Scientist: The target is a bacterial protein of the EnvC family of murein hydrolase activators, possibly just one domain of it, and the binder is a nanobody.

Target sequence: GIDLTAFAGMTVHAAAPGRVLFAGTEPGRFGQLIVIDHGGGWATAYAYLGKVSVREGQQVARGADIARIGSSGEATRPTLHFELRKDNVP

Starting nanobody: QVQLVESGGGSVQPGESLRLSCQASGRTFSRFSFAWYRQAPGKQRELVARIGYFGDTSYGDSAWGRFTISRDNTRNTVYLQMTSLNVEDTAVYYCNGRGLNLSLLSFTDSYWGRGTQVTVSS

Predicted structure:
Amino acid sequence: GIDLTAFAGMTVHAAAPGRVLFAGTEPGRFGQLIVIDHGGGWATAYAYLGKVSVREGQQVARGADIARIGSSGEATRPTLHFELRKDNVP
Amino acid sequence: QVQLVESGGGSVQPGESLRLSCQASGRTFSRFSFAWYRQAPGKQRELVARIGYFGDTSYGDSAWGRFTISRDNTRNTVYLQMTSLNVEDTAVYYCNGRGLNLSLLSFTDSYWGRGTQVTVSS
Repeated sequence: GIDLTAFAGMTVHAAAPGRVLFAGTEPGRFGQLIVIDHGGGWATAYAYLGKVSVREGQQVARGADIARIGSSGEATRPTLHFELRKDNVP
Repeated sequence: QVQLVESGGGSVQPGESLRLSCQASGRTFSRFSFAWYRQAPGKQRELVARIGYFGDTSYGDSAWGRFTISRDNTRNTVYLQMTSLNVEDTAVYYCNGRGLNLSLLSFTDSYWGRGTQVTVSS
């Protein structure tokens, strides 16, 4: 994953079209968290968020406004934690 | 933790149909994607069909046009409907689940059933 330093309140946009698999609080490390399923085994995750603007099951377009930058979870300053994952078959 | 149990296998003649079931128990079925694999004696395990978290499907070359994967989130069950079976479909069929681990943001948590035998012979 990648941690990107940013300004609080900046808009976070979906990296690709998909459907929200998770939106809410991960109480351990990631705080406010969105996971988007893009199909074909691909997913993206967006952590340390402030306000989350989407819900589980919601369909989003590429570039859709999904959240605001915050400092939830383990972040100590305005930060976006971003992951791109492929569901690999063993 | 999740446990996967396959059923519905058996012996059939060429051209007949079978429906396999995979019952999942444990945590959050809706946060799993599922697949069916098969392994014939002396061969490597091969993908038959996949179904994503929201029902999108894809199929391996051997299953195209003949098999249908589906899921029922209220029954925590994945199905494989097999039609037009031939002798080359004889194998042990395995259910595979891959879950999202939110605390690690990992899709690599993979669970396998013990398999169910399908035998096609005249």

Where is the site?

Colleague: On the target's strands, around L21, F22, L33, V35, A43 and A45, with charged residues such as D37, R85 and the loop residue D87 alongside. Numbering is sequential along each chain, with no antibody scheme. All structures and outcomes here are computed, and none has experimental support. Each trial is compared with the template, the best design so far.

Scientist: Rate Y53D, in CDR2, as a change to the starting nanobody.

Colleague: Harmful, by prediction. The tyrosine lies against target L21 and D37, and with aspartate no reliable binding arrangement emerges. Probably the leucine loses its cover while two negative charges are brought together.

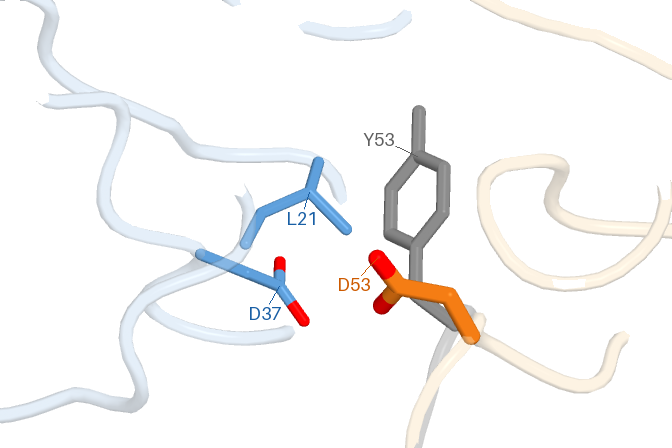
Y53D near target L21 and D37, with the variant laid onto the earlier design's pose, the old side chain gray, the new one orange and target residues blue. Throughout, dashed lines are the polar contacts of just the one model drawn; some don't hold up in repeat predictions, and the text doesn't count them.

Scientist: Would S33P, in CDR1, change how it binds?

Colleague: Yes, it is predicted to bind more weakly. The serine hydrogen-bonds to target D87, while the proline variant cannot be placed with confidence. Proline lacks both a hydroxyl and a backbone NH and restricts the backbone, so the lost bond need not be the cause.

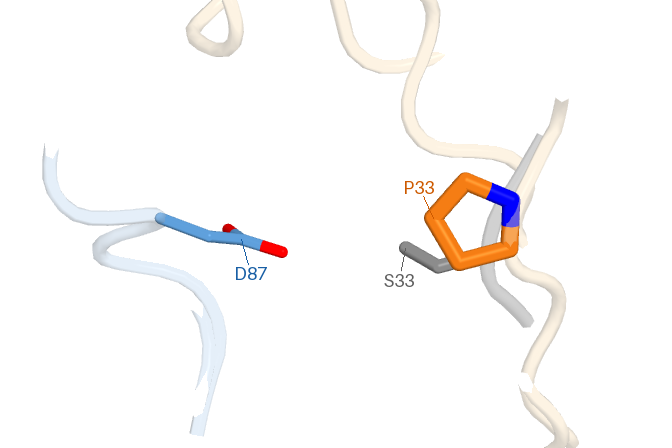
S33P beside target D87.

Scientist: How does F54P/L102G rank against the template?

Colleague: Below it in the predictions. F54, in CDR2, covers target R19, L21 and D37, and L102, in CDR3, meets target F22. The variant has no dependable docking. Both mutations remove hydrophobic surface and could reshape a loop, so either may be responsible.

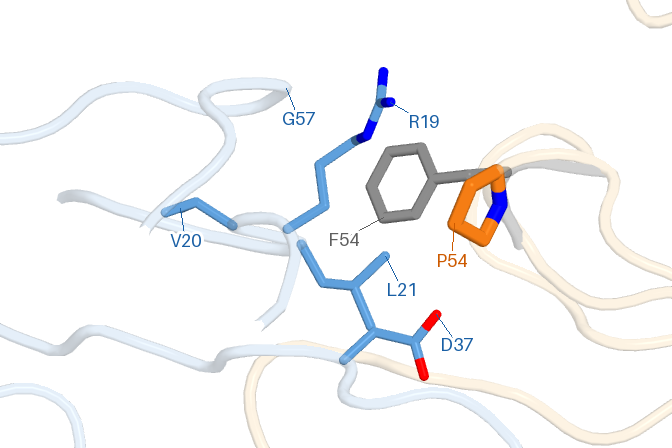
F54P, laid onto the earlier design's pose, with target R19, V20, L21, D37 and G57.

Scientist: What is your rating for S33V/L100F?

Colleague: Beneficial, by prediction, and it becomes the template. V33 gives up the hydrogen bond and only grazes target D87. In CDR3, F100 keeps the leucine's contacts with target L21 and V35, and binder F54 now reaches target G57. The larger ring may fill that hydrophobic patch better, though neither mutation is isolated.

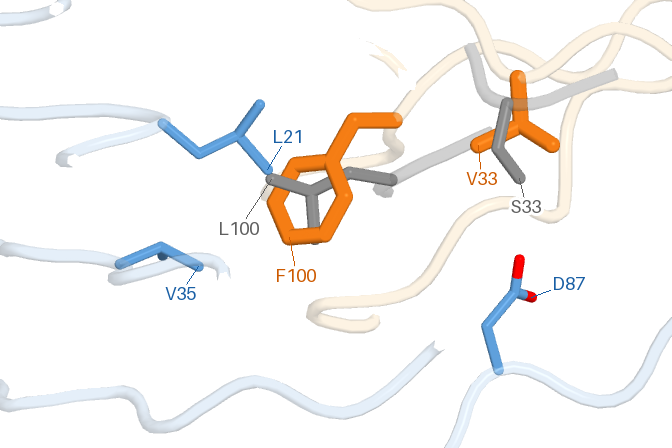
L100F and S33V with target L21, V35 and D87.

Scientist: Would F54Y/L105K bind any differently?

Colleague: Yes, much more weakly, the prediction says. In the template, F54 spans target R19, V20, L21, D37 and G57. L105, in CDR3, nestles among target F30, L33, A45 and E83, with a backbone hydrogen bond to R85. The variant finds no convincing fit. Burying lysine in that largely nonpolar pocket looks costly, but the tyrosine hydroxyl could also contribute.

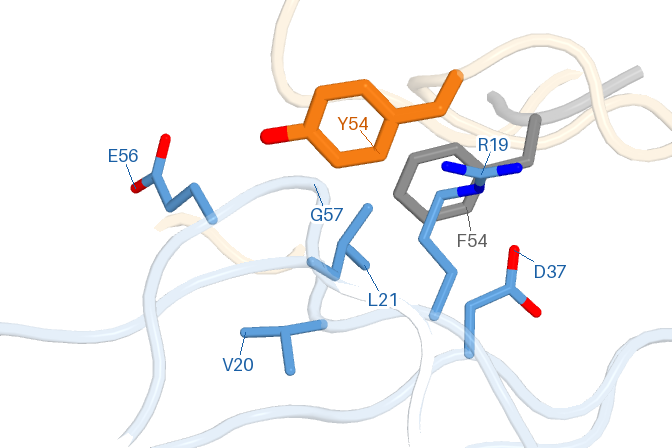
F54Y with target R19, V20, L21, D37, E56 and G57.

Scientist: Where does R98K, in CDR3, rank?

Colleague: Below the template, as modelled. Arginine forms a salt bridge with target D87, hydrogen-bonds to the N88 backbone and rests against P90. Lysine retains only the N88 bond, and the framework residue Y37 loses target V89. In this template, the shorter side chain seems to hold that target loop less well.

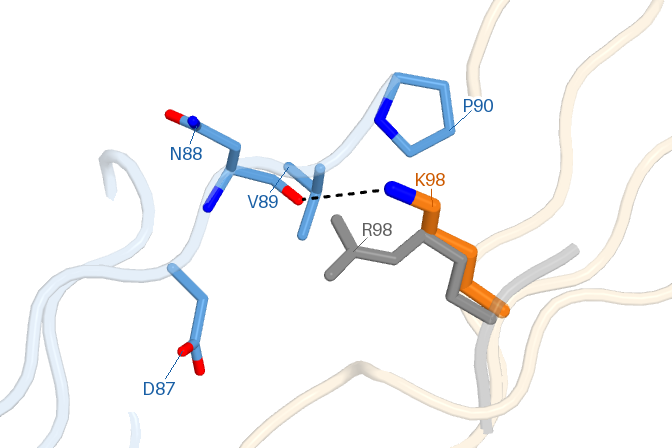
R98K with target D87, N88, V89 and P90.

Scientist: Rate L105Y.

Colleague: Very harmful, by prediction. Leucine fits the pocket formed by target F30, L33, A45 and E83, whereas tyrosine leaves the complex unresolved. As a lone mutation, it shows that this position is sensitive. The pocket probably suits a compact nonpolar side chain better than a long ring with a polar tip.

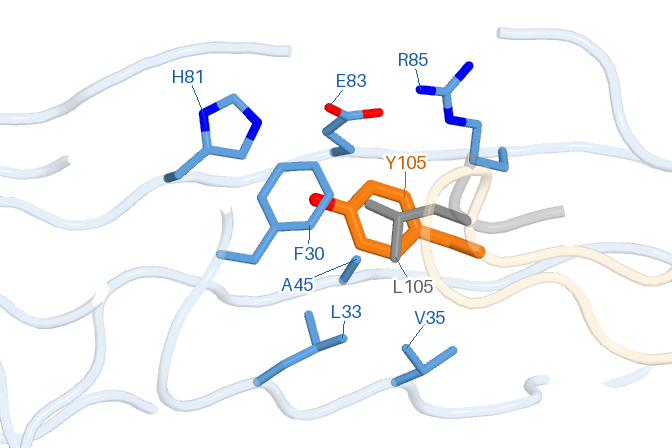
L105Y with target F30, L33, V35, A45, H81, E83 and R85.

Scientist: Would F54D make a difference?

Colleague: Yes, predicted binding is far weaker. The ring's broad contact around target L21 gives way to no trustworthy placement at all. Aspartate might seem a partner for target R19, but it likely uncovers nonpolar surface and repels target D37.

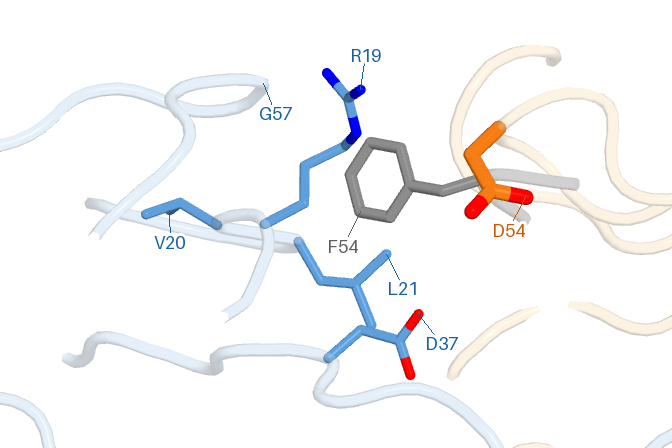
F54D with target R19, V20, L21, D37 and G57.

Scientist: How should R98N be ranked?

Colleague: Below the template in the predictions. Arginine's links to target D87, N88 and P90 disappear, and asparagine makes no lasting contact. Binder Y37 again loses target V89, although L102 picks up target E26. A short, neutral side chain apparently cannot engage the D87 loop from here.

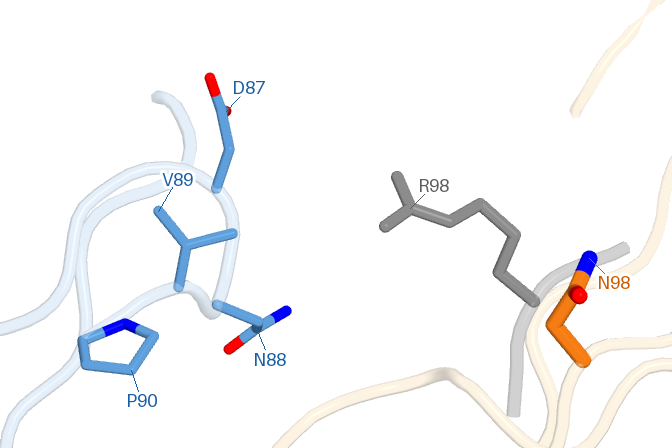
R98N with target D87, N88, V89 and P90.

Scientist: How do you rate L104F, in CDR3?

Colleague: Beneficial, by prediction, so it is carried forward. The leucine has a backbone hydrogen bond to target R85, while phenylalanine merely brushes target F30 and R85. Elsewhere, binder Y53, R98 and F107 gain contact with target D37, V89 and A43 respectively, while Y37 loses target V89 and F54 loses target V20 and G57. The ring's own contacts don't explain the gain; it may help CDR3 settle differently.

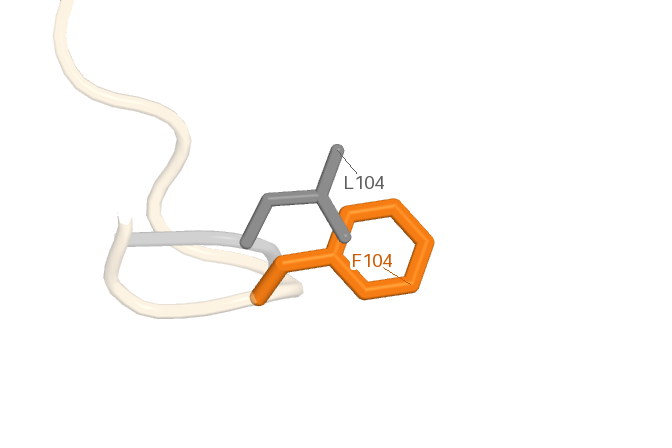
L104F, with no target residue close enough to be drawn.

Scientist: Would Y53F/R98K alter binding relative to this template?

Colleague: Yes, it is predicted to bind more strongly, and both mutations stay. F53 meets target L21 and D37 as tyrosine does, so the hydroxyl appears dispensable. K98 keeps the bond to the target's N88 backbone and the contact with V89, but loses the D87 salt bridge and P90. Binder F54 gains contact with target D37. Since R98K alone ranks lower on the earlier template, Y53F may outweigh it, or L104F may change what position 98 needs.

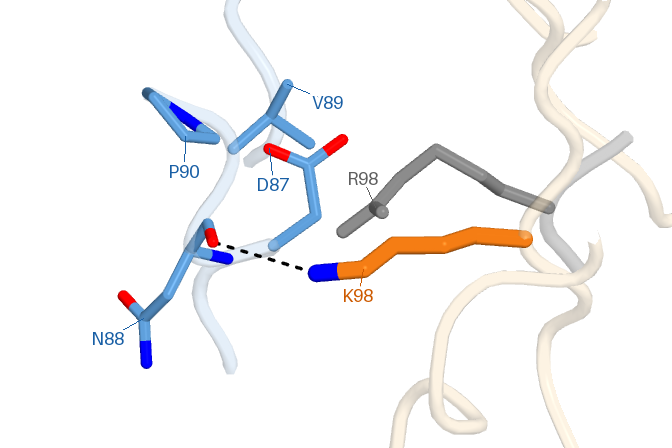
R98K with target D87, N88, V89 and P90.

Scientist: Where does F54Q/F107E stand?

Colleague: Far below the template, as computed. F54 covers target R19, V20, L21 and D37, while F107, in CDR3, lies across target A43, R85, K86 and D87. With both rings gone, no credible complex forms in the model. Glutamate could in principle pair with target R85 or K86, but lost packing probably matters more. The blame can't be divided.

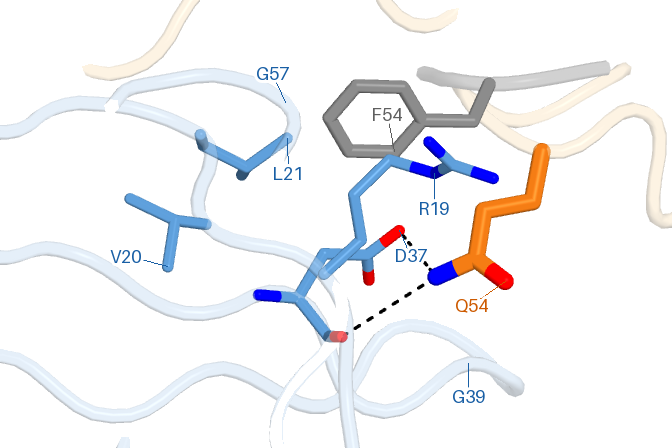
F54Q with target R19, V20, L21, D37, G39 and G57.

Scientist: Give me a rating for L102Y.

Colleague: Harmful, by prediction. Tyrosine keeps the leucine's contacts with target F22 and L33 and adds V35. Other gains appear too, including a salt bridge from binder R31 to target E56 and a hydrogen bond from binder D56 to the target's G40 backbone. The contacts don't account for the drop, and touching more of the target need not mean fitting it better.

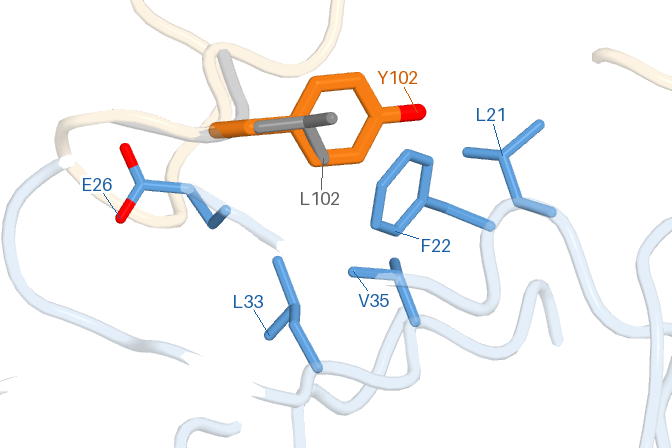
L102Y with target L21, F22, E26, L33 and V35.

Scientist: Would S30R, in CDR1, change binding?

Colleague: Yes, stronger binding is predicted, and this becomes the template. Serine only skims target L21, whereas arginine forms a salt bridge with target E56. Its length and positive charge plausibly add a partner at the edge of the site at little cost to existing packing.

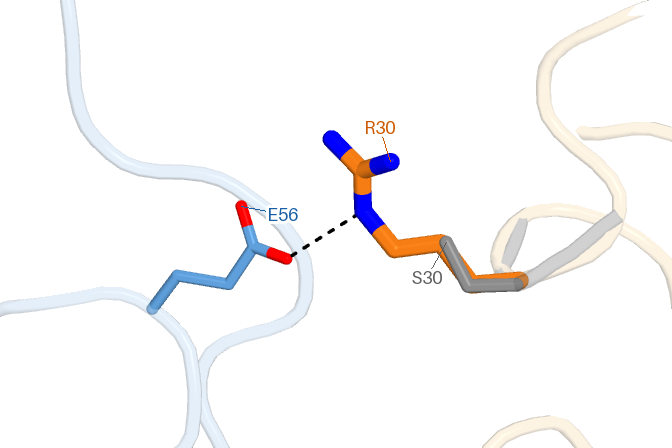
S30R with target E56.

Scientist: How does V33I/F107I compare?

Colleague: It is predicted to rank far below the template. V33 sits against target D87, but I33 has no stable contact. I107 keeps target D87 while losing the ring's contacts with A43, R85 and K86. Binder K98 also loses a hydrogen bond to the target's D87 backbone. Isoleucine may be a poor substitute for a flat ring across those side chains, though V33I could share the blame.

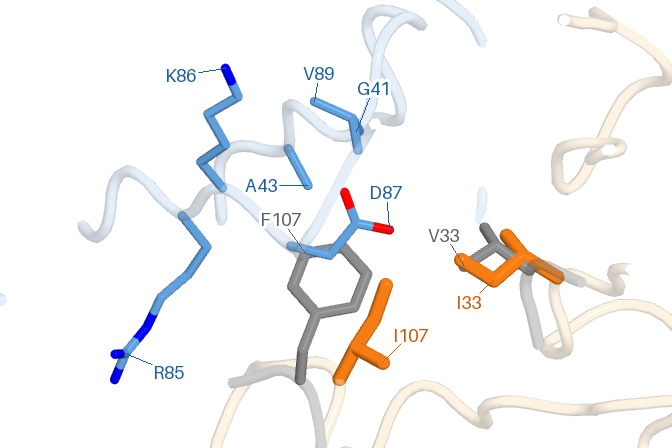
F107I and V33I with target G41, A43, R85, K86, D87 and V89.

Scientist: Rate F54S.

Colleague: Harmful, by prediction. Serine hydrogen-bonds to target D37 but gives up the ring's packing against R19, V20 and L21. Binder R31 gains a salt bridge to target E56, while K98 loses its bond to the D87 backbone. The new polar links apparently can't replace the broad aromatic contact.

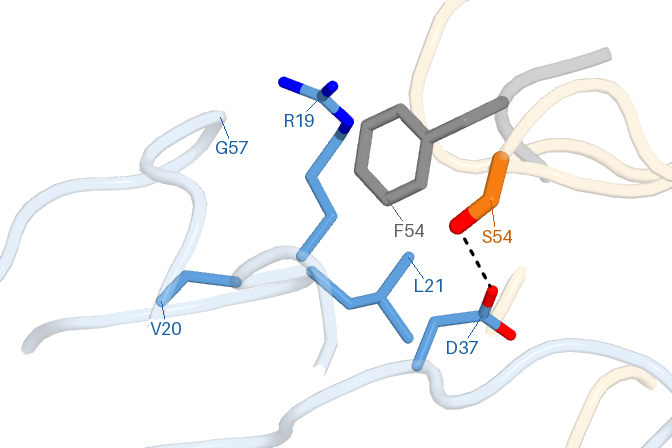
F54S with target R19, V20, L21, D37 and G57.

Scientist: Would F100I/L105I bind differently from the template?

Colleague: Yes, far more weakly, according to the model. Here F100 contacts target V35, A43 and R85, and L105 occupies its pocket by target F30 and L33. The variant's position on the target is uncertain. Both replacements are hydrophobic, so shape may be the problem, since isoleucine branches next to the backbone. Either mutation could be responsible.

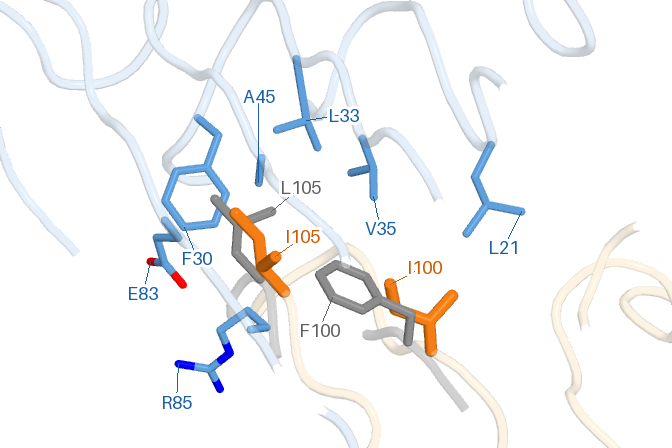
L105I and F100I with target L21, F30, L33, V35, A45, E83 and R85.

Scientist: How should R31L/F53R be ranked?

Colleague: Below the template, by prediction. In CDR1, R31 only lightly meets target L21 and F22, and L31 settles against L21. R53 keeps the phenylalanine's contact with target L21 and forms a salt bridge with D37. Binder K98 gains a salt bridge to target D87, but F54 loses target V20 and Y37 loses target P90. The contacts offer no clear explanation, and neither mutation is isolated.

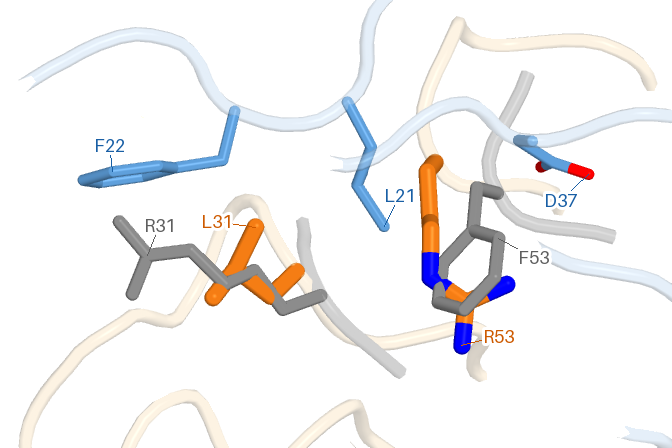
F53R and R31L with target L21, F22 and D37.

Scientist: Which design is best overall?

Colleague: The template reached with S30R, which carries S30R/S33V/Y53F/R98K/L100F/L104F. It is predicted to bind far better than the starting nanobody, and its modelled interface is confident.

Final sequence: QVQLVESGGGSVQPGESLRLSCQASGRTFRRFVFAWYRQAPGKQRELVARIGFFGDTSYGDSAWGRFTISRDNTRNTVYLQMTSLNVEDTAVYYCNGKGFNLSFLSFTDSYWGRGTQVTVSS

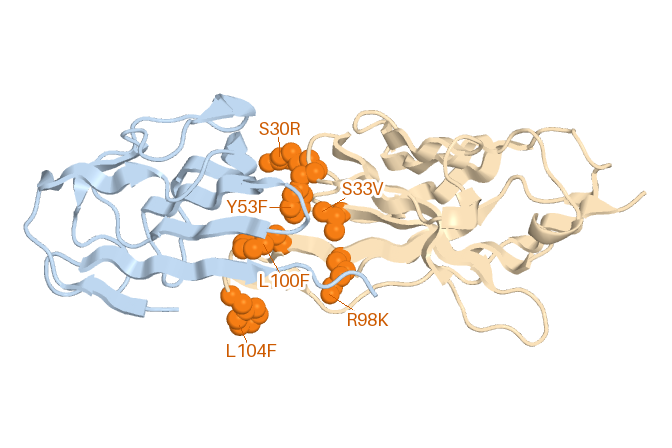
The whole final complex, with the target pale blue, the binder pale orange and the side chains that differ from the start as orange spheres.

Scientist: So what does this target want from a binder?

Colleague: The predictions favor well-shaped hydrophobic side chains at the center. The clearest cases are binder L105, in the pocket of target F30, L33, A45 and E83, and binder F54, over target R19, V20, L21 and D37. Leucine is preferred to tyrosine at 102, against target F22 and L33. F104 also helps, perhaps indirectly. Paired mutations give less certain support to F53 beside target L21, F100 by target V35 and A43, and F107 across target R85 and K86.

At the edges, they favor arginine at 30 to reach target E56. Near target D87, they suggest a long, positive side chain at 98, with arginine or lysine depending on context, and they accept valine at 33.

They argue against aspartate at 53 or 54 near target D37, serine at 54, proline at 33, asparagine at 98 and tyrosine at 105. Isoleucine swaps in the hydrophobic center also fare badly, though only in pairs. An added hydrogen bond or salt bridge does not reliably improve predicted binding, especially when it costs an aromatic ring.